# Shaping a nanobody against a Gordonia leucine rich repeat variant

The target is a leucine rich repeat variant from Gordonia, possibly a single domain of it: MITSLSEYESLLNSDDLEDRHRVARDSAPAEVWLRIISEVPEYRAFVVQNKTLPLDVLRILAQDVDRDVRFTVAMRRAAAKDETIARLLASDSDAGVRAALAKNPKLDQTVLQQLARDEDEWVRECAQDSLARRAQSSS

The starting binder is a nanobody: QVQLQESGGGLVQPGGSLRLSCAASGDVSRIYLMGWYRQSPGKQRELVATILSDGDTDHVYSVKGRFTISRENAKNAWYLQMNSLKPEDTGVYYCHALLGKGTHSWGQGTQVTVSS

Computed backbone of the complex, before any changes:
């Protein structure tokens, strides 16, 4: 478990491969993650790759200025299942983020149907394809 | 401080395969994550797949089961094996590295065209 911003930074910048493995897979208390992403916004690109993040952290990252951070959140199954995060990403200004969300298999049907009516043709196509795949699986 | 060079793109028929390669040079020991992105005509760049330093991989759902990201540590090389290619996979594919302190490095891109 990672217990501080100082520890996170030491692991991230280490030459030891095992330390980088810890960055990728270790959990941390939510308050530690929140401190990292607020004090050093540049670390959000690394933090978002960790699949142990609590929903409170994912919710903040879903609003990040960096579209690639938001895109990565849209790919997380836990994020798509959360109503608040899903609604944020479904209204994202970036069509790529909305398209990634539309492809997420855990996205709520109601939000997916909203994306099937999206202003962007690519987003509509992704959402319609996802709806079609779900119809096949349920039959 | 890391230089990336892609290769392996080209023209292929639907259902075909390509293997993209990314060679990294410079301060490669600092790489935390490698990724492949693509930009299709008229669309924004999207993430395709990532591989973390511990070997953990992630793929966007539209390519899962068809594309596989991998690495060869001895050569400082990363690969994207693309099988069952479709016309919608057409685009410029970019290799990307994320290094410590939030530094990003990008390759120049390699064209993949899936067309009959």
């Amino acid at each position: 478990m990672i217990t501080s911003l100082s520890e996170y930074e030491s692991l991230l910048n280490s030459d030891d491969l095992e330390d980088r493995h810890r960055v990728a897979r270790d959990s941390a208390p939510a308050e530690v993650w929140l401190r990292i992403i607020s004090e050093v916004p540049e670390y959000r690109a690394f933090v978002v790759q960790n699949k142990t993040l609590p929903l409170d952290v994912l919710r903040i990252l879903a609003q990040d200025v960096d579209r690639d951070v938001r895109f990565t959140v849209a790919m997380r199954r836990a994020a798509a299942k959360d109503e608040t995060i899903a609604r944020l990403l479904a209204s994202d200004s970036d069509a790529g983020v909305r398209a990634a969300l539309a492809k997420n298999p855990k996205l709520d049907q109601t939000v997916l149907q909203q994306l099937a009516r999206d202003e962007d043709e690519w987003v509509r196509e992704c959402a319609q394809d996802s709806l079609a795949r779900r119809a096949q699986s349920s039959s | 401080q890391v230089q990336l060079q892609e290769s392996g793109g080209g023209l292929v028929q639907p259902g075909g395969s390509l293997r993209l390669s990314c060679a990294a040079s410079g301060d490669v020991s600092r790489i935390y994550l490698m990724g492949w992105y693509r930009q299709s005509p008229g669309k924004q760049r999207e993430l395709v797949a990532t591989i973390l330093s511990d070997g953990d991989t992630d793929h966007v759902y539209s390519v899962k089961g068809r594309f596989t990201i991998s690495r060869e540590n001895a050569k400082n090389a990363w690969y994207l094996q693309m099988n069952s290619l479709k016309p919608e996979d057409t685009g410029v594919y970019y290799c990307h590295a994320l290094l410590g302190k939030g530094t990003h490095s990008w390759g120049q891109g390699t064209q993949v065209t899936v067309s009959s």

The site is mostly helical. The binder's CDR loops meet a hydrophobic patch at target Leu12, Val23 and Phe46, along with polar target residues such as Arg20, His21, Gln49 and Lys51. Its framework rests against target Phe71, Met75, Lys103 and Trp122. Numbering runs sequentially along each chain, without an antibody scheme.

Every structure and every effect on binding here is computed rather than measured. Each candidate carries edits to the parent, the best binder so far.

## 1. Ser29 to Arg and Leu52 to Ile

Ser29, in CDR1, makes a backbone hydrogen bond with target Arg20, and Leu52, in CDR2, rests on target Gln49. The predicted verdict on these edits is reduced binding, so the parent stays. The candidate cannot be placed reliably on the target, leaving no contacts to explain the loss.

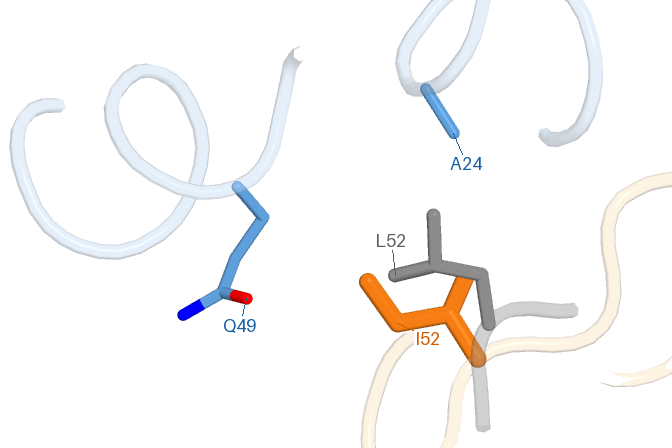
Leu52 to Ile near target Ala24 and Gln49, with the old side chain gray, the new one orange and target residues blue. Dashes in these pictures mark polar contacts in a single prediction; only those that persist from model to model count as bonds in the text.

## 2. Thr50 to Asp

Thr50, in CDR2, only grazes target Gln49. For the Asp variant, computed affinity declines, and the edit is dropped. Its binding geometry is uncertain, so a penalty for partly burying a charge is only a guess.

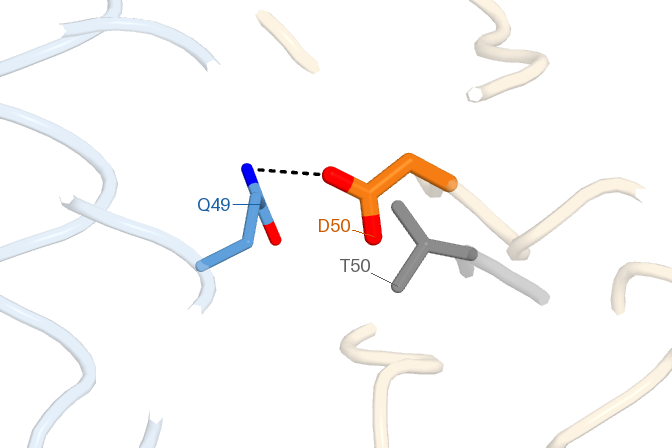
Thr50 to Asp beside target Gln49.

## 3. Ile31 to Leu and Leu33 to Ser

In CDR1, Ile31 brushes target Arg20, while Leu33 lies against target Gln49. On this prediction, the pair would make binding much stronger, and both edits carry forward.

Leu31 remains a marginal contact, but Ser33 hydrogen bonds to target Gln49, and binder Thr57 gains a backbone hydrogen bond with target Lys51. A small hydroxyl plausibly suits the glutamine amide better than a bulky hydrocarbon does, although neither edit is tested alone.

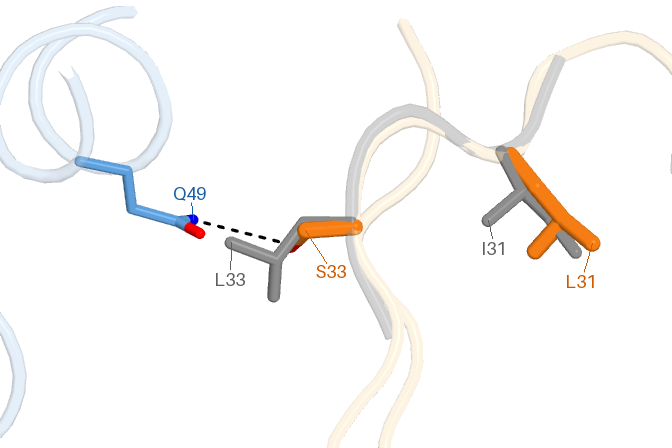
Leu33 to Ser and Ile31 to Leu, with target Gln49.

## 4. Gly100 to Thr and Gly102 to Gln

Both CDR3 glycines skim target Phe46, and Gly102 also just reaches target Glu42. Set against the parent, this candidate is predicted to be a stronger binder, and it becomes the new parent.

Thr100 now meets target Leu12, and Gln102 lies against target Glu42 and Phe46. The side chains probably fill space that glycine leaves empty, with the credit belonging to the pair.

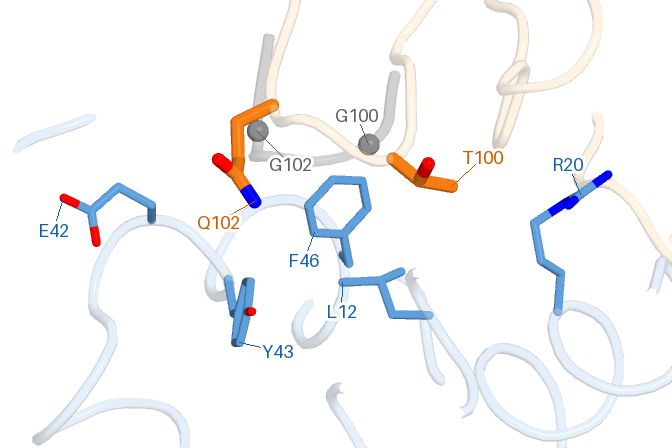
Gly100 to Thr and Gly102 to Gln among target Leu12, Arg20, Glu42, Tyr43 and Phe46.

## 5. Tyr32 to Asn and Leu99 to Met

Tyr32, in CDR1, covers target Leu12, Val23 and Phe46, while Leu99, in CDR3, hardly reaches that phenylalanine. Together the edits are a large predicted loss for binding and are discarded.

Asn32 keeps only target Phe46, and Met99 stays peripheral. The likelier cause is that a short polar amide cannot cover the hydrophobic patch as a ring does.

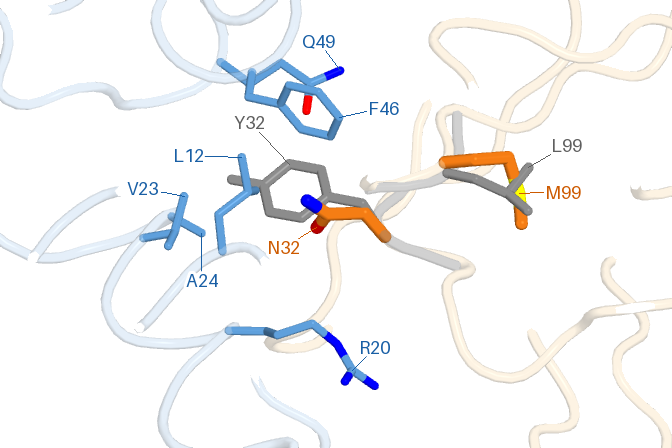
Tyr32 to Asn and Leu99 to Met, with target residues including Leu12, Val23 and Phe46.

## 6. Ser29 to Arg

Ser29, with its backbone hydrogen bond to target Arg20, now changes alone. The binder bearing Arg29 is expected to engage the target less tightly than the parent, which stays.

Arg29 keeps the backbone bond and forms a salt bridge with target Asp15. However, binder Arg30 loses its own bridge to that aspartate and its hydrogen bond to target Asn13. The new arginine may simply displace its neighbor.

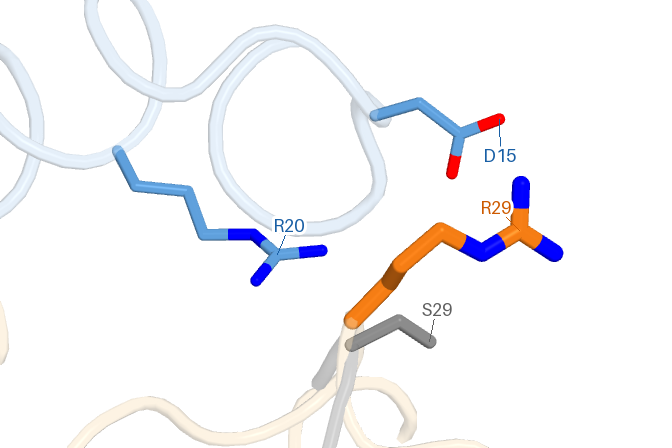
Ser29 to Arg with target Asp15 and Arg20.

## 7. Tyr32 to Ile and Asp54 to Tyr

Tyr32 sits on the hydrophobic patch. In this parent, Asp54 of CDR2 touches target His21 and forms a salt bridge with target Arg25. The computed verdict is sharply reduced binding, and neither edit is kept.

No dependable model of the complex emerges. Removing both a ring and a charge pair could be costly, but there are no contacts to confirm it.

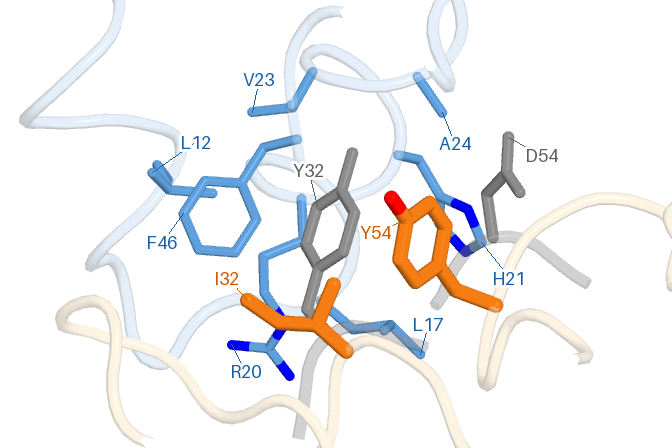
Tyr32 to Ile and Asp54 to Tyr, with target residues including Leu12, His21, Val23 and Phe46.

## 8. Ser53 to Pro

Ser53, in CDR2, makes a backbone hydrogen bond with target His21. For the Pro variant, predicted affinity improves, making it the parent.

Pro53 preserves that bond and nestles against target Arg20, His21 and Ala24. Binder Leu31 gains a backbone bond with target Arg20, and binder Asp58 meets target Lys51, while binder Arg30 loses its contacts. Proline likely helps by adding nonpolar surface and perhaps stiffening the loop.

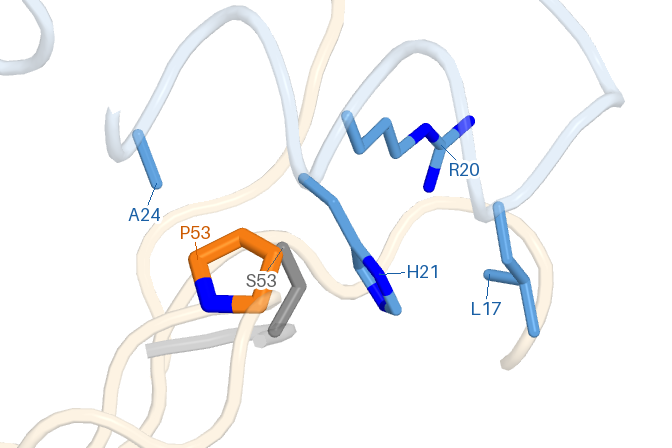
Ser53 to Pro with target Leu17, Arg20, His21 and Ala24.

## 9. Tyr32 to Trp and Pro53 to Val

Tyr32 now touches target Arg20 as well as the patch, and hydrogen bonds to the backbone of target Ala24. Pro53 contacts target Arg20, His21 and Ala24. On this prediction, the edits would make binding much weaker, so the parent stands.

Trp32 covers the patch but trades the backbone bond for one to target Gln49, which loses its bond with binder Ser33. Val53 no longer rests on target Ala24. Both edits may disturb a closely fitted arrangement.

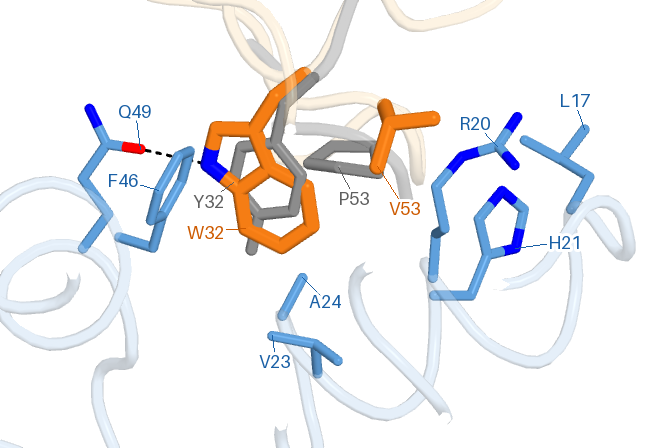
Tyr32 to Trp and Pro53 to Val, with target residues including His21, Ala24, Phe46 and Gln49.

## 10. Asp54 to Tyr and His59 to Val

In CDR2, Asp54 leans on target His21, and His59 grazes target Met75. Set against the parent, the candidate is modelled as a weaker binder and is set aside.

Tyr54 reaches target His21 and Arg25, Val59 remains marginal, and binder Val60 gains contact with target Met75. These additions do not explain the decline, though losing a negative charge near target Arg25 might.

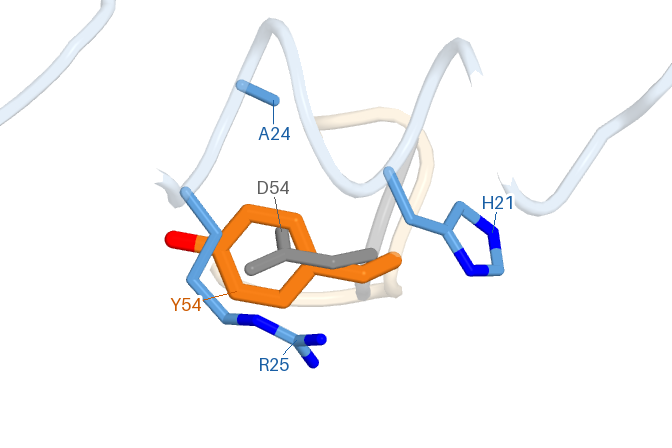
Asp54 to Tyr with target His21, Ala24 and Arg25.

## 11. Tyr32 to Trp

Tyr32, which spans the patch and bonds to target Ala24, is the only residue edited. The edit is a predicted loss for binding and is not kept.

Trp32 retains broad contact but lacks the hydrogen bond, and binder Pro53 loses its packing against target His21 and Ala24. The larger ring seems to fit less well. Candidate 9 falls further, suggesting that Val53 adds a cost there.

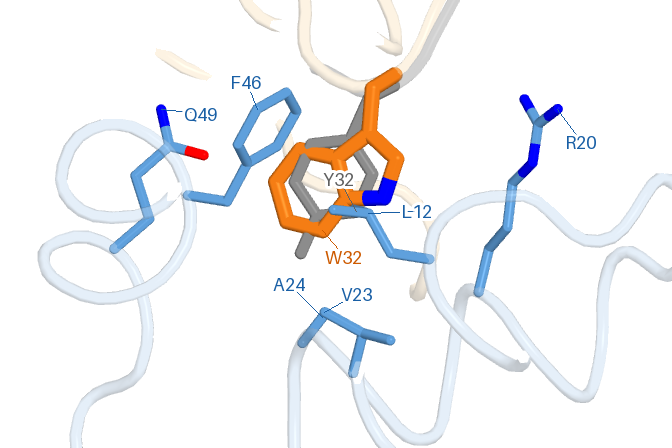
Tyr32 to Trp among target Leu12, Arg20, Val23, Ala24, Phe46 and Gln49.

## 12. Tyr32 to Asp and His59 to Tyr

Tyr32 lies across the patch, whereas His59 only skims target Met75. The binder bearing these edits is predicted to engage the target far less tightly than the parent, which remains.

Asp32 touches only target Phe46, binder Pro53 again loses packing, and Tyr59 stays peripheral. A short, charged side chain on hydrophobic surface is the probable problem, echoing Asn32.

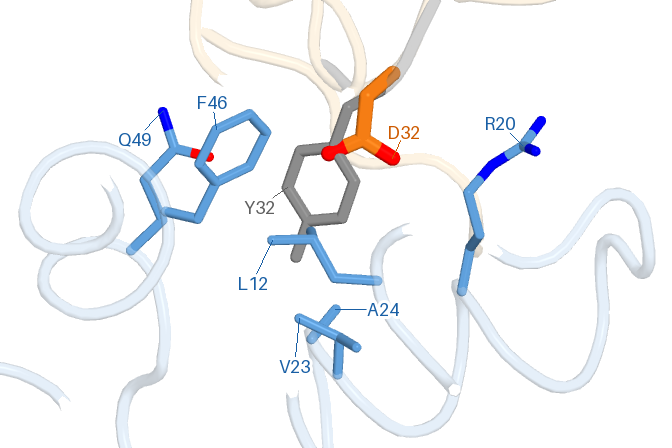
Tyr32 to Asp, with target residues including Leu12, Val23, Ala24 and Phe46.

## 13. Ser29 to Tyr and Ser33 to Asn

Ser29 has its backbone bond with target Arg20, and Ser33 hydrogen bonds to target Gln49. The predicted verdict is greatly reduced binding, and both edits are dropped.

Both bonds survive, so the local contacts do not explain the result. Farther away, contacts shift, and binder Arg45 loses its backbone bond with target Arg67. The larger side chains may alter how the binder sits.

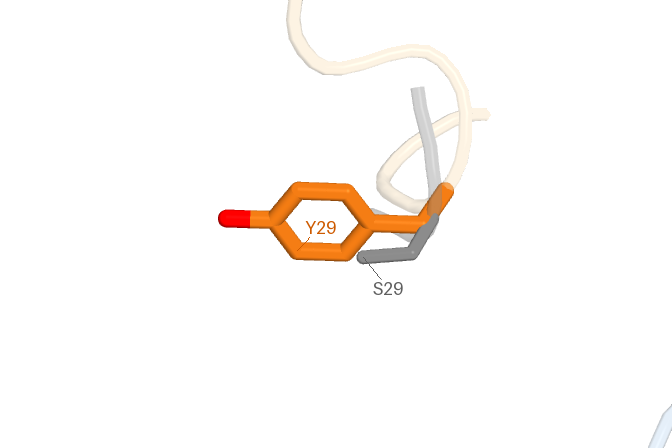
Ser29 to Tyr, with no target residue near enough to draw.

## 14. Asp54 to Tyr and Leu98 to Tyr

Asp54 touches target His21, and Leu98, in CDR3, rests on target Ala45 and Phe46. For this variant, computed affinity declines steeply, leaving the parent in place.

Tyr54 adds target Arg25 and Tyr98 adds target Gln49, while binder Pro53 loses packing against target His21. The fall exceeds that of candidate 10, which also carries Tyr54, hinting at crowding by Tyr98 without isolating it.

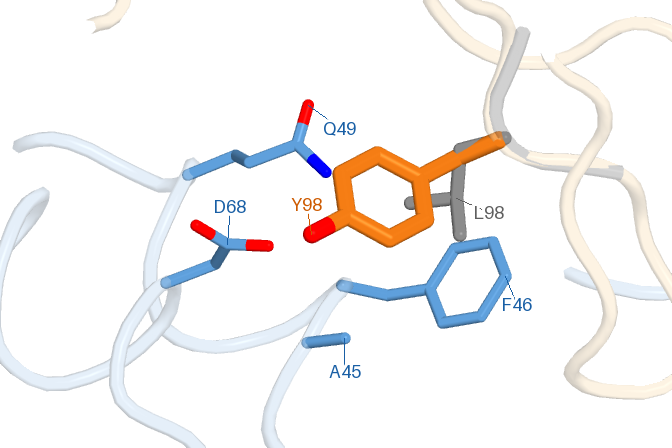
Leu98 to Tyr with target Ala45, Phe46, Gln49 and Asp68.

## 15. Ser29 to Pro and Tyr32 to His

Ser29 makes its backbone bond with target Arg20, while Tyr32 contacts that arginine, the patch and target Ala24. On this prediction, the edits would make binding weaker, and neither carries forward.

Pro29 keeps its bond, but His32 touches only target Val23 and Phe46. Its smaller, more polar ring probably cannot match tyrosine's reach, though proline may contribute to the loss.

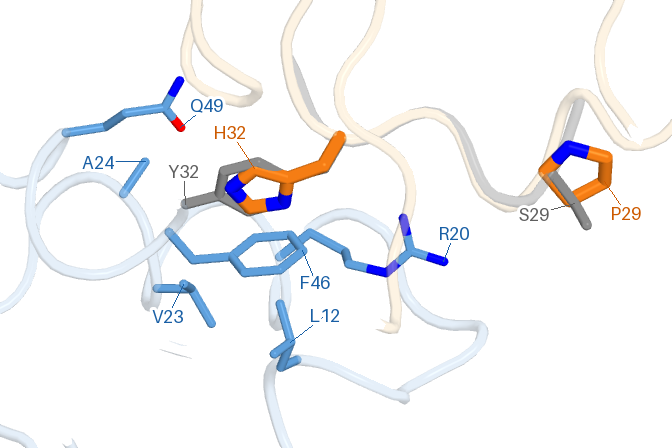
Tyr32 to His and Ser29 to Pro, with target residues including Leu12, Arg20, Val23 and Phe46.

## What this target wants from a binder

The best design is candidate 8, predicted to bind far better than the start, with a confidently modelled interface. It carries Ile31 to Leu, Leu33 to Ser, Ser53 to Pro, Gly100 to Thr and Gly102 to Gln.

Its sequence is: QVQLQESGGGLVQPGGSLRLSCAASGDVSRLYSMGWYRQSPGKQRELVATILPDGDTDHVYSVKGRFTISRENAKNAWYLQMNSLKPEDTGVYYCHALLTKQTHSWGQGTQVTVSS

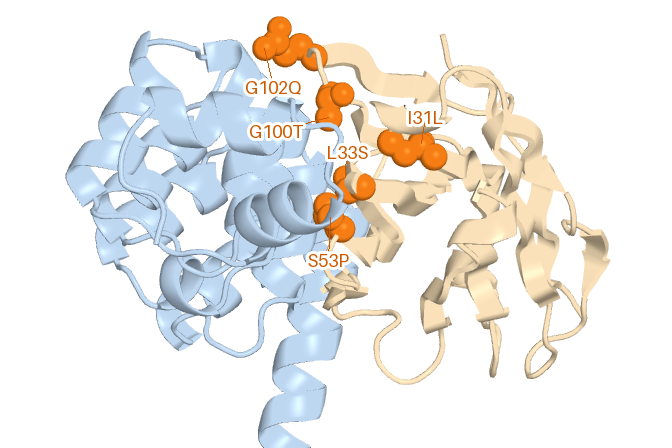
The final complex, with the target pale blue, the binder pale orange and side chains that differ from the start as orange spheres.

The predictions favor tyrosine at binder position 32, where it covers target Leu12, Val23 and Phe46 and bonds to the backbone of target Ala24. They also favor proline at 53, against the helix bearing target His21. Paired edits support a small hydrogen-bonding residue at 33 alongside Leu31, and side chains such as Thr and Gln in place of glycine at 100 and 102.

The modelled interface also rests on residues that are never edited. Binder Asp56 and Asp58 pair with target Lys51 and Arg76. In the framework, Glu46 pairs with target Lys103, while Leu47 and Tyr61 lie against target Met75.

The predictions disfavor Trp at binder position 32, Arg at 29 and Asp at 50. Less directly, through paired edits, they argue against smaller residues at 32 and tyrosine at 54 or 98. Added bulk or a new salt bridge is no assurance of better predicted binding, especially when neighboring residues lose their contacts.